# Reviewing a minibinder against a pirin domain protein

The starting design is an 86-residue minibinder that sets its strands, loops and two helices against a pirin domain protein from Pseudomonadota.

Target: MKARTVKTRIPGMPASDGAGVMLRRSIGSPALKNLDPFLMLDHFSSNDPDDYVAGFPDHPHRGFITFTYMLDGHMEHKDSMGNQGDLKSGGAQWMKAASGVIHSEMPRQTEGLMRGFQLWINLPAREKMTDPAYQEYGPGAFPEVHSAGTRVKVLMGEHGDARAPIEDPITQVHYLDVNLEPGAGFEHALPVGHNAFVYVYEGSVDIQGTALEQHQLAVLEHGDGVALKAGDHGARLVLVAGQPIGEPIVQYGPFVMNHREEIEQAFQDYQSGRLVRSKARMSGHA

Starting design: MRKVYLVLSFDNGKMYVFEVDEDVIDDSDDELFELAKEKLKDYLGDDFEDLFGDSDDELDELFDGFEVKRTKFDGDVIITLRPKKR

The predicted pose of the binder on its target:
């Protein structure tokens, strides 16, 4: 196995969105505008309610998938067509916004730790205007692989024989939550052509001689897989990989299309109340 | 050593974050808005005109409705430019 080396390291930059939710943004910042097929990675983490209670009030999306993973806490989501659900610690939501969704994601807690990720995964042009859909799963639905000093939760794709319940024939994403005891090693095979990154949210790792610290993201060179080792205090990280789409990307906030005319259309559809074309189907298991 | 971030936060989830020099913490609101325009133009390149028009006038008019808020987060400083509350 040719283990992947680090191509570049970037910070998770602290920020707050317009509603006031505190987060760290890595992909989707000046340090890395995107990593095809990934458009954005936001890491929210706080035990201070003032950092998260504002939530994410009604906002639109078109042209891509959002994947929300809750490490700790409880968010309720609702959309403009009457769908709603709950996302609790260890659960995740895959939302193909595609042709258009308007939704909110609001905390259902007033205290305690809220921690998780929002990942944006692009869609190929042929899928950007298809019907929207949700897949939601509670913490017990995602397989965990245990070995000496490691625990791996499979959120999308596979790890060894374990496969995530999320059905996504389009993007071929691997998304793992990896927990390592001090000095423990971790390996994961990837398709050679997948773009991949690691983001450390606790502790540190060494990736083939390069240290990656807490709140840093490493973009990986291509290779057969990932091999890394936790530092002296262990590590918690996400490993994410996907097949490049190789199509033009034009982004205007919550709209991600291939051409500028499509962005203008999305804006017009939103302003005129025509963004949401159909009620998204909901699937999954609590 | 602490870091300083300039965050330009629009409605509907449009947000841009930039690492900036520590010495801007004491800049006036007007100086911070000028810095934000500079950073945004550099970041967006050719796309800036498509999103914000071909002159500074449209963005300056938008910024008339914005406020500046300074906060601390994990020992770093965040300077947020955002729409005023109603």
């Amino acid at each position: 196995m040719k283990a992947r080396t680090v191509k570049t390291r970037i910070p998770g930059m602290p920020a707050s969105d317009g509603a006031g939710v505190m987060l760290r943004r890595s992909i989707g910042s000046p340090a890395l505008k995107n990593l095809d097929p990934f458009l954005m990675l936001d890491h929210f983490s706080s035990n201070d309610p003032d950092d998260y209670v504002a939530g994410f009030p009604d906002h639109p999306h078109r042209g891509f998938i959002t994947f929300t993973y809750m490490l700790d806490g409880h968010m309720e989501h609702k959309d403009s067509m009457g769908n709603q659900g709950d996302l609790k610690s260890g659960g995740a939501q895959w939302m193909k916004a595609a042709s258009g969704v308007i939704h909110s994601e609001m905390p259902r807690q007033t205290e305690g730790l809220m921690r998780g990720f929002q990942l944006w995964i692009n869609l190929p042009a042929r899928e950007k205007m298809t019907d929207p859909a949700y897949q939601e799963y509670g913490p017990g639905a995602f397989p965990e692989v245990h070995s000496a000093g490691t625990r791996v939760k499979v959120l999308m794709g596979e790890h060894g024989d374990a496969r995530a319940p999320i059905e996504d024939p389009i993007t071929q994403v691997h998304y793992l939550d990896v927990n390592l005891e001090p000095g423990a090693g971790f390996e994961h095979a990837l398709p050679v052509g997948h773009n991949a990154f690691v983001y450390v949210y606790e502790g540190s790792v060494d990736i083939q001689g390069t240290a990656l610290e807490q709140h840093q993201l490493a973009v990986l060179e291509h290779g057969d897989g990932v091999a890394l080792k936790a530092g002296d205090h262990g590590a918690r990280l996400v490993l994410v990989a996907g097949q490049p789409i190789g199509e033009p990307i034009v982004q205007y906030g919550p709209f991600v299309m291939n051409h500028r005319e499509e962005i203008e259309q999305a804006f017009q559809d939103y302003q005129s109340g025509r963004l949401v074309r159909s009620k998204a189907r909901m699937s999954g298991h609590a | 050593m602490r870091k300083v971030y300039l965050v330009l936060s629009f409605d509907n989830g449009k947000m841009y974050v930039f690492e900036v020099d520590e010495d801007v913490i004491d800049d006036s609101d007007d100086e911070l808005f000028e810095l934000a325009k500079e950073k945004l133009k550099d970041y967006l390149g050719d796309d800036f005109e498509d999103l914000f028009g071909d002159s500074d006038d449209e963005l300056d008019e938008l910024f008339d409705g914005f406020e500046v808020k300074r906060t601390k987060f994990d020992g770093d400083v965040i300077i947020t430019l955002r729409p005023k509350k109603r």

All structures and binding outcomes here are computed predictions, not measurements.

The binder's strand residues Y5, V7, M15, V17, F73 and I78 cover the target strand running from M13 to D17. Binder F18 and Y43 meet target P30, binder K14 and L51 rest on target Y252, and binder N12 reaches target P60 and Y270. Salt bridges join binder D50 to target R260 and binder D74 to target R24.

Each design is compared with the parent sequence, meaning the best one so far.

## 1. M15L

Binder M15, on strand 2, lies against target A15, S16, D17 and R25, with a backbone hydrogen bond to R25. Predicted binding after M15L is far weaker, so methionine stays. Leucine touches only target R25 and lacks the hydrogen bond, suggesting that a shorter, branched chain cannot span this surface.

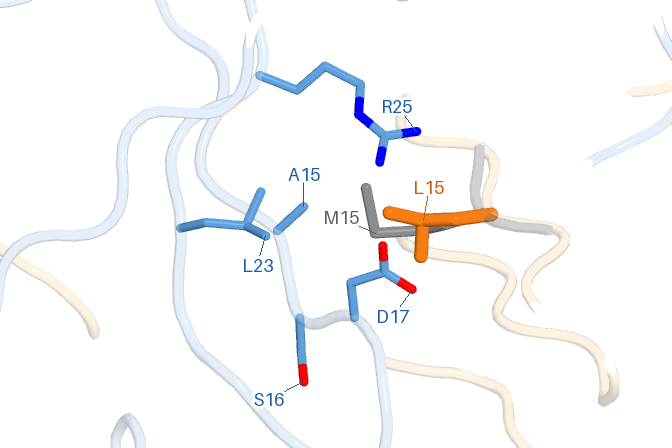
M15L with target A15, S16, D17, L23 and R25, showing the old side chain in gray, the new in orange and the target in blue. Only one of the repeated predictions is pictured each time, with dashes for its possible hydrogen bonds; some don't hold up in repeat predictions, and the text doesn't count them.

## 2. F18P+L51Y

Binder F18 contacts target P30, while binder L51, on helix 2, contacts target Y252. Incorporating F18P+L51Y is expected to reduce affinity sharply, and both are dropped. No reliable pose emerges. Proline may distort strand 2, but the two effects cannot be separated.

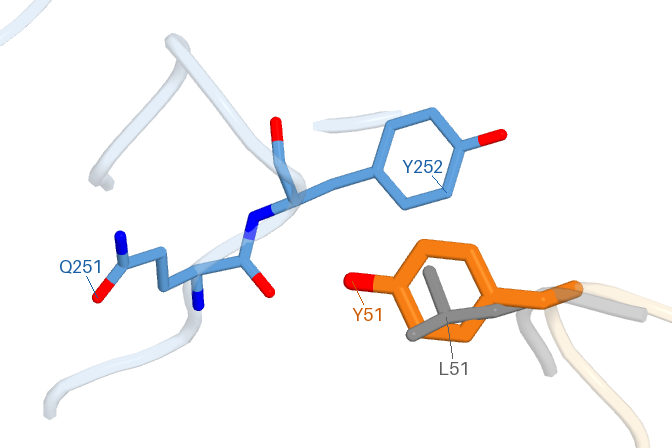
L51Y laid onto the parent's pose, beside target Q251 and Y252.

## 3. L51F

Binder L51, resting on target Y252, now changes alone. L51F seems to enhance modelled affinity and enters the parent sequence. Phenylalanine keeps target Y252 and adds Q251, probably because its broad ring covers more surface.

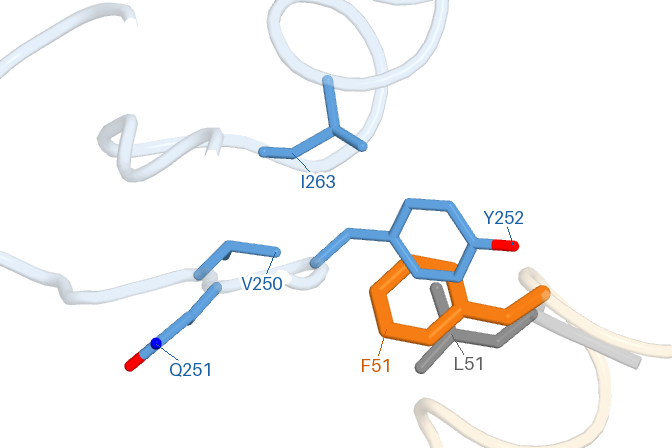
L51F with target V250, Q251, Y252 and I263.

## 4. S9N+F51Y

Binder S9, on strand 1, grazes target S16, D17 and G18; binder F51 covers target Q251 and Y252. Think of S9N+F51Y as neutral for predicted binding; the parent sequence stands.

Binder N9 touches target D17, and binder Y51 retains target Y252. Binder N9, Y51 and R82 hydrogen-bond to the target backbone at G18, Q251 and A19, respectively. These bonds may only repay the cost of taking polar groups out of water.

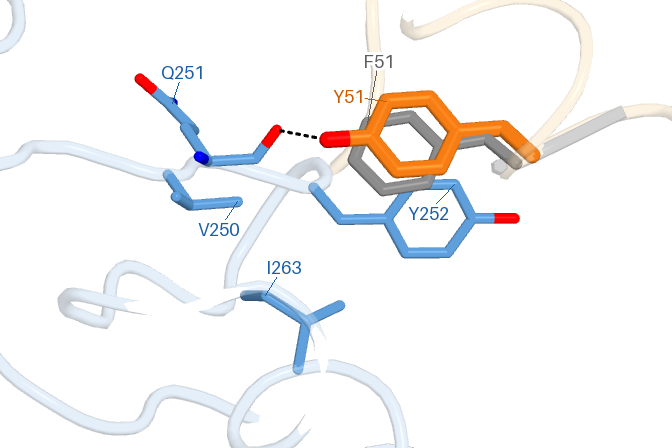
F51Y with target V250, Q251, Y252 and I263.

## 5. Y43N+F73E

Binder Y43, on helix 1, lies against target S29, P30 and K33 and hydrogen-bonds with G28 and K33. Binder F73, on strand 3, covers target P14 and M22. Computed binding after Y43N+F73E is much weaker, and neither is kept. The binder's placement becomes uncertain. Trading two rings for polar groups plausibly removes important packing, though either mutation could dominate.

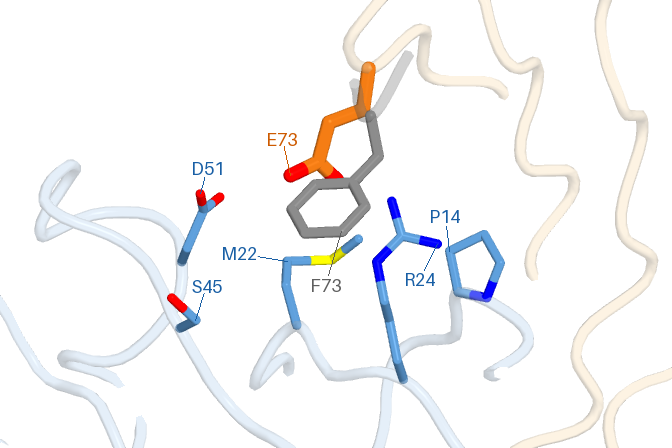
F73E laid onto the parent's pose, near target P14, M22 and R24.

## 6. V17P

Binder V17, on strand 2, touches target M13 and A15. Incorporating V17P is predicted to reduce affinity greatly, so valine remains. There is no dependable pose to inspect. Proline lacks a backbone amide hydrogen and may unsettle the strand more than this parent's interface can tolerate.

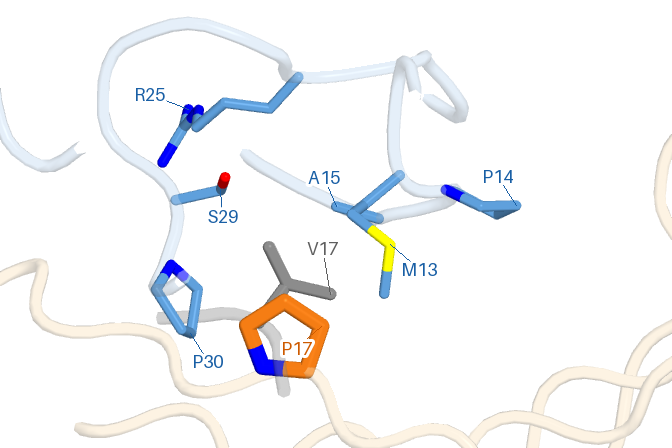
V17P with target M13, P14, A15, R25, S29 and P30.

## 7. D42E+F52Y

Neither binder D42, on helix 1, nor F52, on helix 2, touches the target consistently. D42E+F52Y seems to enhance predicted affinity, and both carry forward. Binder E42 still has no steady partner, and Y52 only brushes target Y252. The contacts neither explain the gain nor single out one mutation.

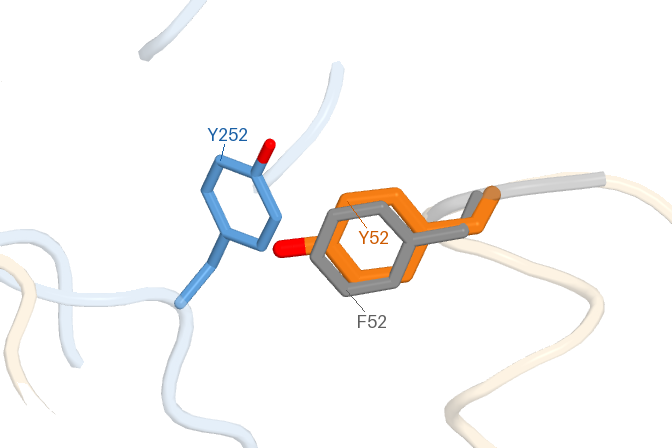
F52Y beside target Y252.

## 8. M15L

In the updated parent sequence, binder M15 spans target A15, D17 and R25. Think of M15L as a downgrade to modelled binding; it is discarded. Leucine keeps the backbone hydrogen bond to target R25 but packs against D17 alone. Its shorter reach again seems responsible, despite new contacts from binder S9 to target D17 and G18.

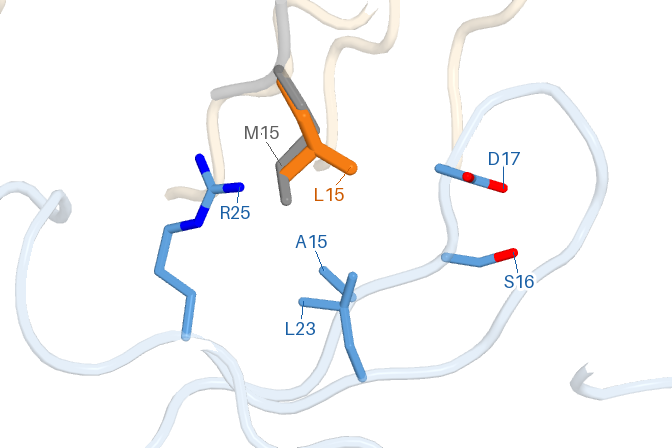
M15L with target A15, S16, D17, L23 and R25.

## 9. V17P

Binder V17 still touches target M13 and A15, now in a parent carrying D42E+F52Y. Predicted binding after V17P is weaker, and valine stays. Proline keeps both contacts and adds target P30. Farther away, binder D50 gains a backbone hydrogen bond to target R260 while binder F51 loses target Q251, hinting that the binder sits differently.

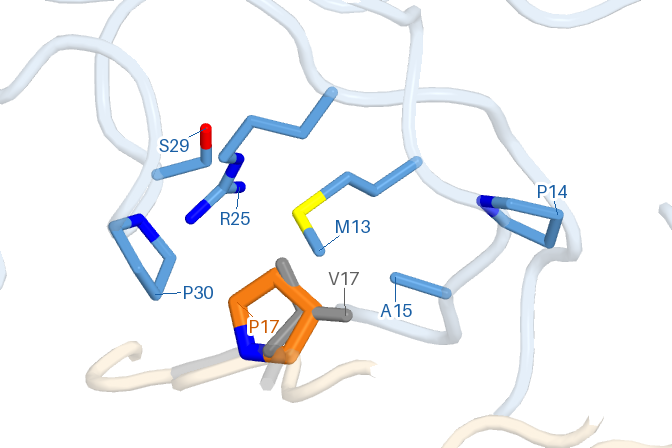
V17P with target M13, A15, S29 and P30.

## 10. F51L

Binder F51 covers target Q251 and Y252, and this mutation restores the starting residue. Incorporating F51L is expected to reduce affinity, so phenylalanine remains. Leucine holds only target Y252, mirroring design 3 and supporting the idea that the ring's extra coverage matters.

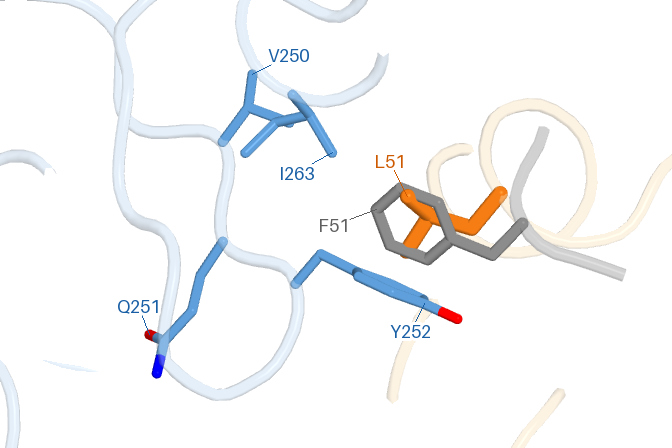
F51L with target V250, Q251, Y252 and I263.

## 11. F51H

Here histidine replaces the binder ring lying on target Q251 and Y252. F51H seems to diminish computed affinity severely and is dropped. No trustworthy pose results. Histidine is smaller and more polar than phenylalanine, so the site probably needs ample nonpolar surface, which aromaticity alone does not supply.

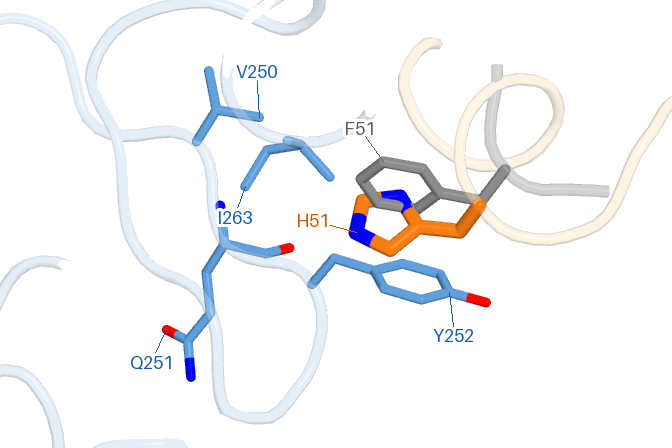
F51H laid onto the parent's pose, with target V250, Q251, Y252 and I263.

## 12. N12D+V17P

Binder N12, in a loop, touches target P60; binder V17 touches target M13 and A15. Think of N12D+V17P as a predicted downgrade to binding; neither is retained.

Binder D12 merely skims target H59, P60, P254 and Y270, and binder P17 keeps only target M13. Binder F51 gains target I263, but binder K14 loses its hydrogen bond to target Y252. Thinner contact at either mutated site could contribute.

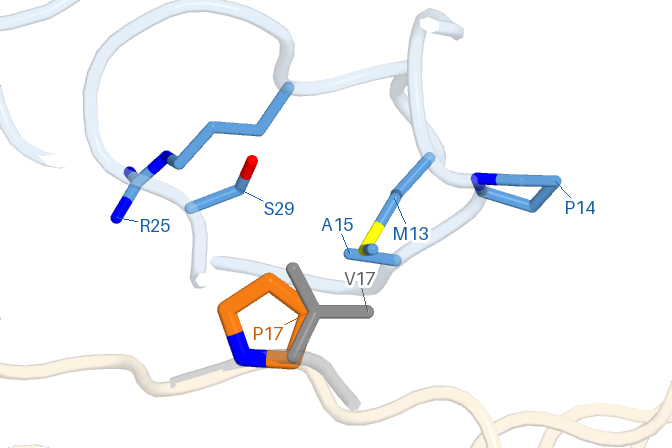
V17P with target M13, P14, A15, R25 and S29.

## 13. V7S+N12Y

Binder V7, on strand 1, rests on target A15, and binder N12 on target P60. Modelled binding after V7S+N12Y is stronger, and both join the parent sequence.

Binder S7 keeps target A15 and hydrogen-bonds to the backbone of target S16. Binder Y12 nestles against target P60, P254, F267 and Y270, while binder I78 gains target A15 and M22. Prolines and aromatic rings make good partners for tyrosine, but the serine's bond may matter too, and neither mutation is tested alone.

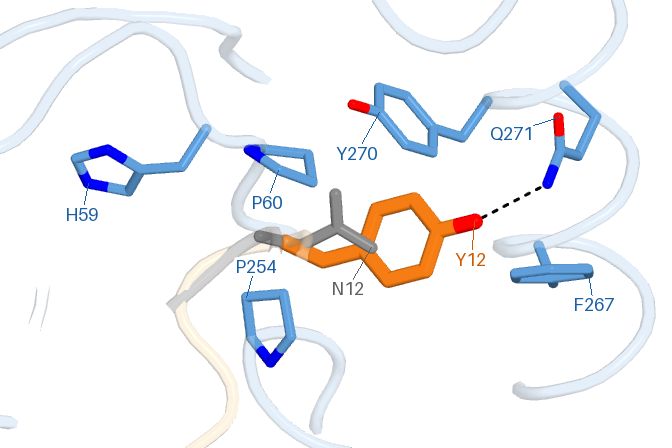
N12Y with target H59, P60, P254, F267 and Y270.

## 14. S7T

Binder S7 touches target A15 and bonds to the backbone of target S16. Incorporating S7T is predicted to leave affinity about the same, so serine stays. Threonine preserves the bond and shifts its packing to target S16, suggesting that either hydroxyl serves. Binder M15 trades target A15 and R25 for L23, perhaps offset by binder V17 gaining target R25 and S29.

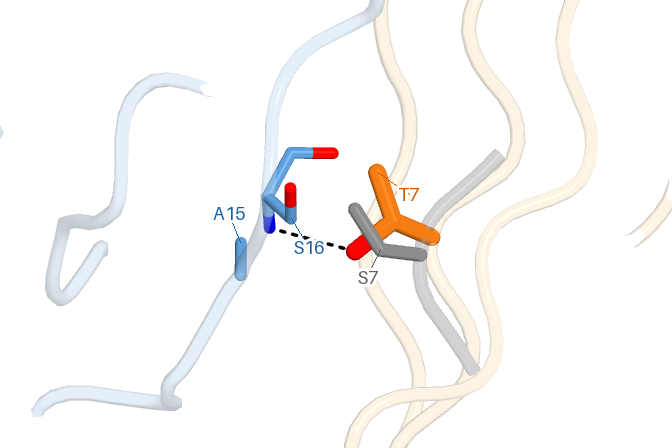
S7T with target A15 and S16.

## 15. V17P+K39E

Binder V17 contacts target M13 and A15, while binder K39, on helix 1, has no lasting target contact. V17P+K39E seems to leave predicted affinity intact, and the parent sequence is unchanged.

Binder P17 touches target M13 and S29, and binder E39 finds no steady partner. Binder Y12 gains a hydrogen bond to target Y252, binder F73 reaches target D51, and binder M15 stops packing against target R25. The interface carrying V7S+N12Y may absorb proline better, although compensation by K39E is possible.

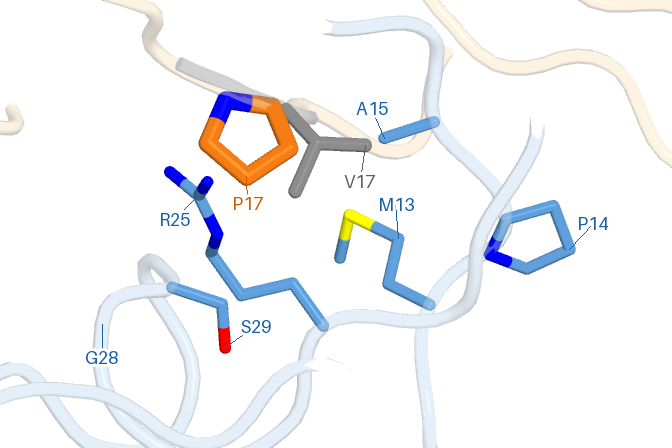
V17P with target M13, P14, A15, R25, G28 and S29.

## 16. V17P+E58K

Binder V17, against target M13 and A15, now changes alongside binder E58, a helix 3 residue without consistent target contact. Think of V17P+E58K as neutral for computed binding; it is not carried forward.

Binder P17 again meets target M13 and S29, while binder K58 stays unengaged. Binder S7 and M15 gain packing against target S16, binder F73 reaches target D51, and binder M15 loses its packing with target R25. Similar results with two different companion mutations suggest that the tolerance for proline comes from the parent.

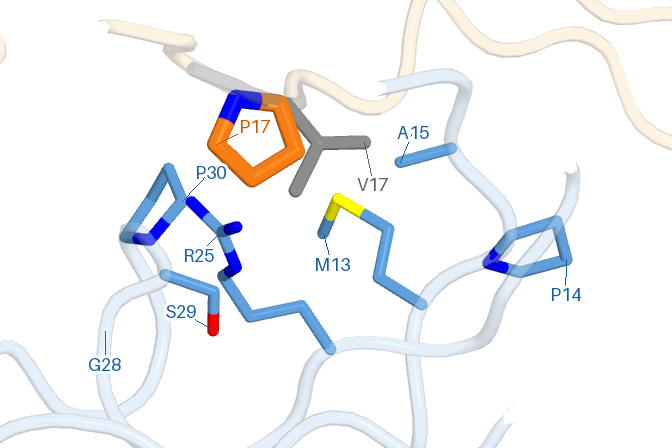
V17P with target M13, A15, R25, S29 and P30.

## The resulting design

The best sequence is design 13, carrying V7S+N12Y+D42E+L51F+F52Y. It is predicted to bind far better than the start, with a confidently modelled interface.

Final design: MRKVYLSLSFDYGKMYVFEVDEDVIDDSDDELFELAKEKLKEYLGDDFEDFYGDSDDELDELFDGFEVKRTKFDGDVIITLRPKKR

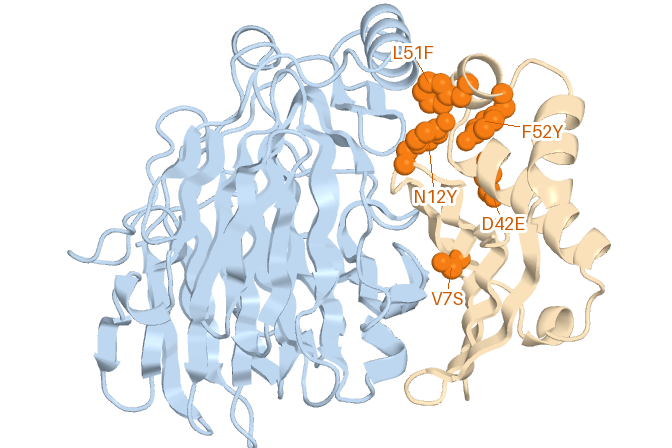
The whole final complex, with the target pale blue, the binder pale orange and side chains that differ from the start as orange spheres.

## What this target wants

Along the target's M13–D17 strand, the predictions favor nonpolar cover from binder Y5, V17, F73 and I78, a long, flexible methionine at 15, and a small hydroxyl residue at 7 that bonds to the target backbone. They also favor large rings: phenylalanine at binder 51 against target Q251 and Y252, and tyrosine at binder 12 among target P60, P254, F267 and Y270. The gains from V7S+N12Y and D42E+F52Y are each supported only as a pair.

The best model also keeps binder F18 and Y43 on target P30, binder K14 on target Y252, and the acidic binder residues D50 and D74 opposite target R260 and R24.

On the binder, the predictions argue against leucine at 15, leucine or histidine at 51, and making 43 and 73 polar together. Proline in strand 2 is at best tolerated, and only in designs that already carry V7S+N12Y.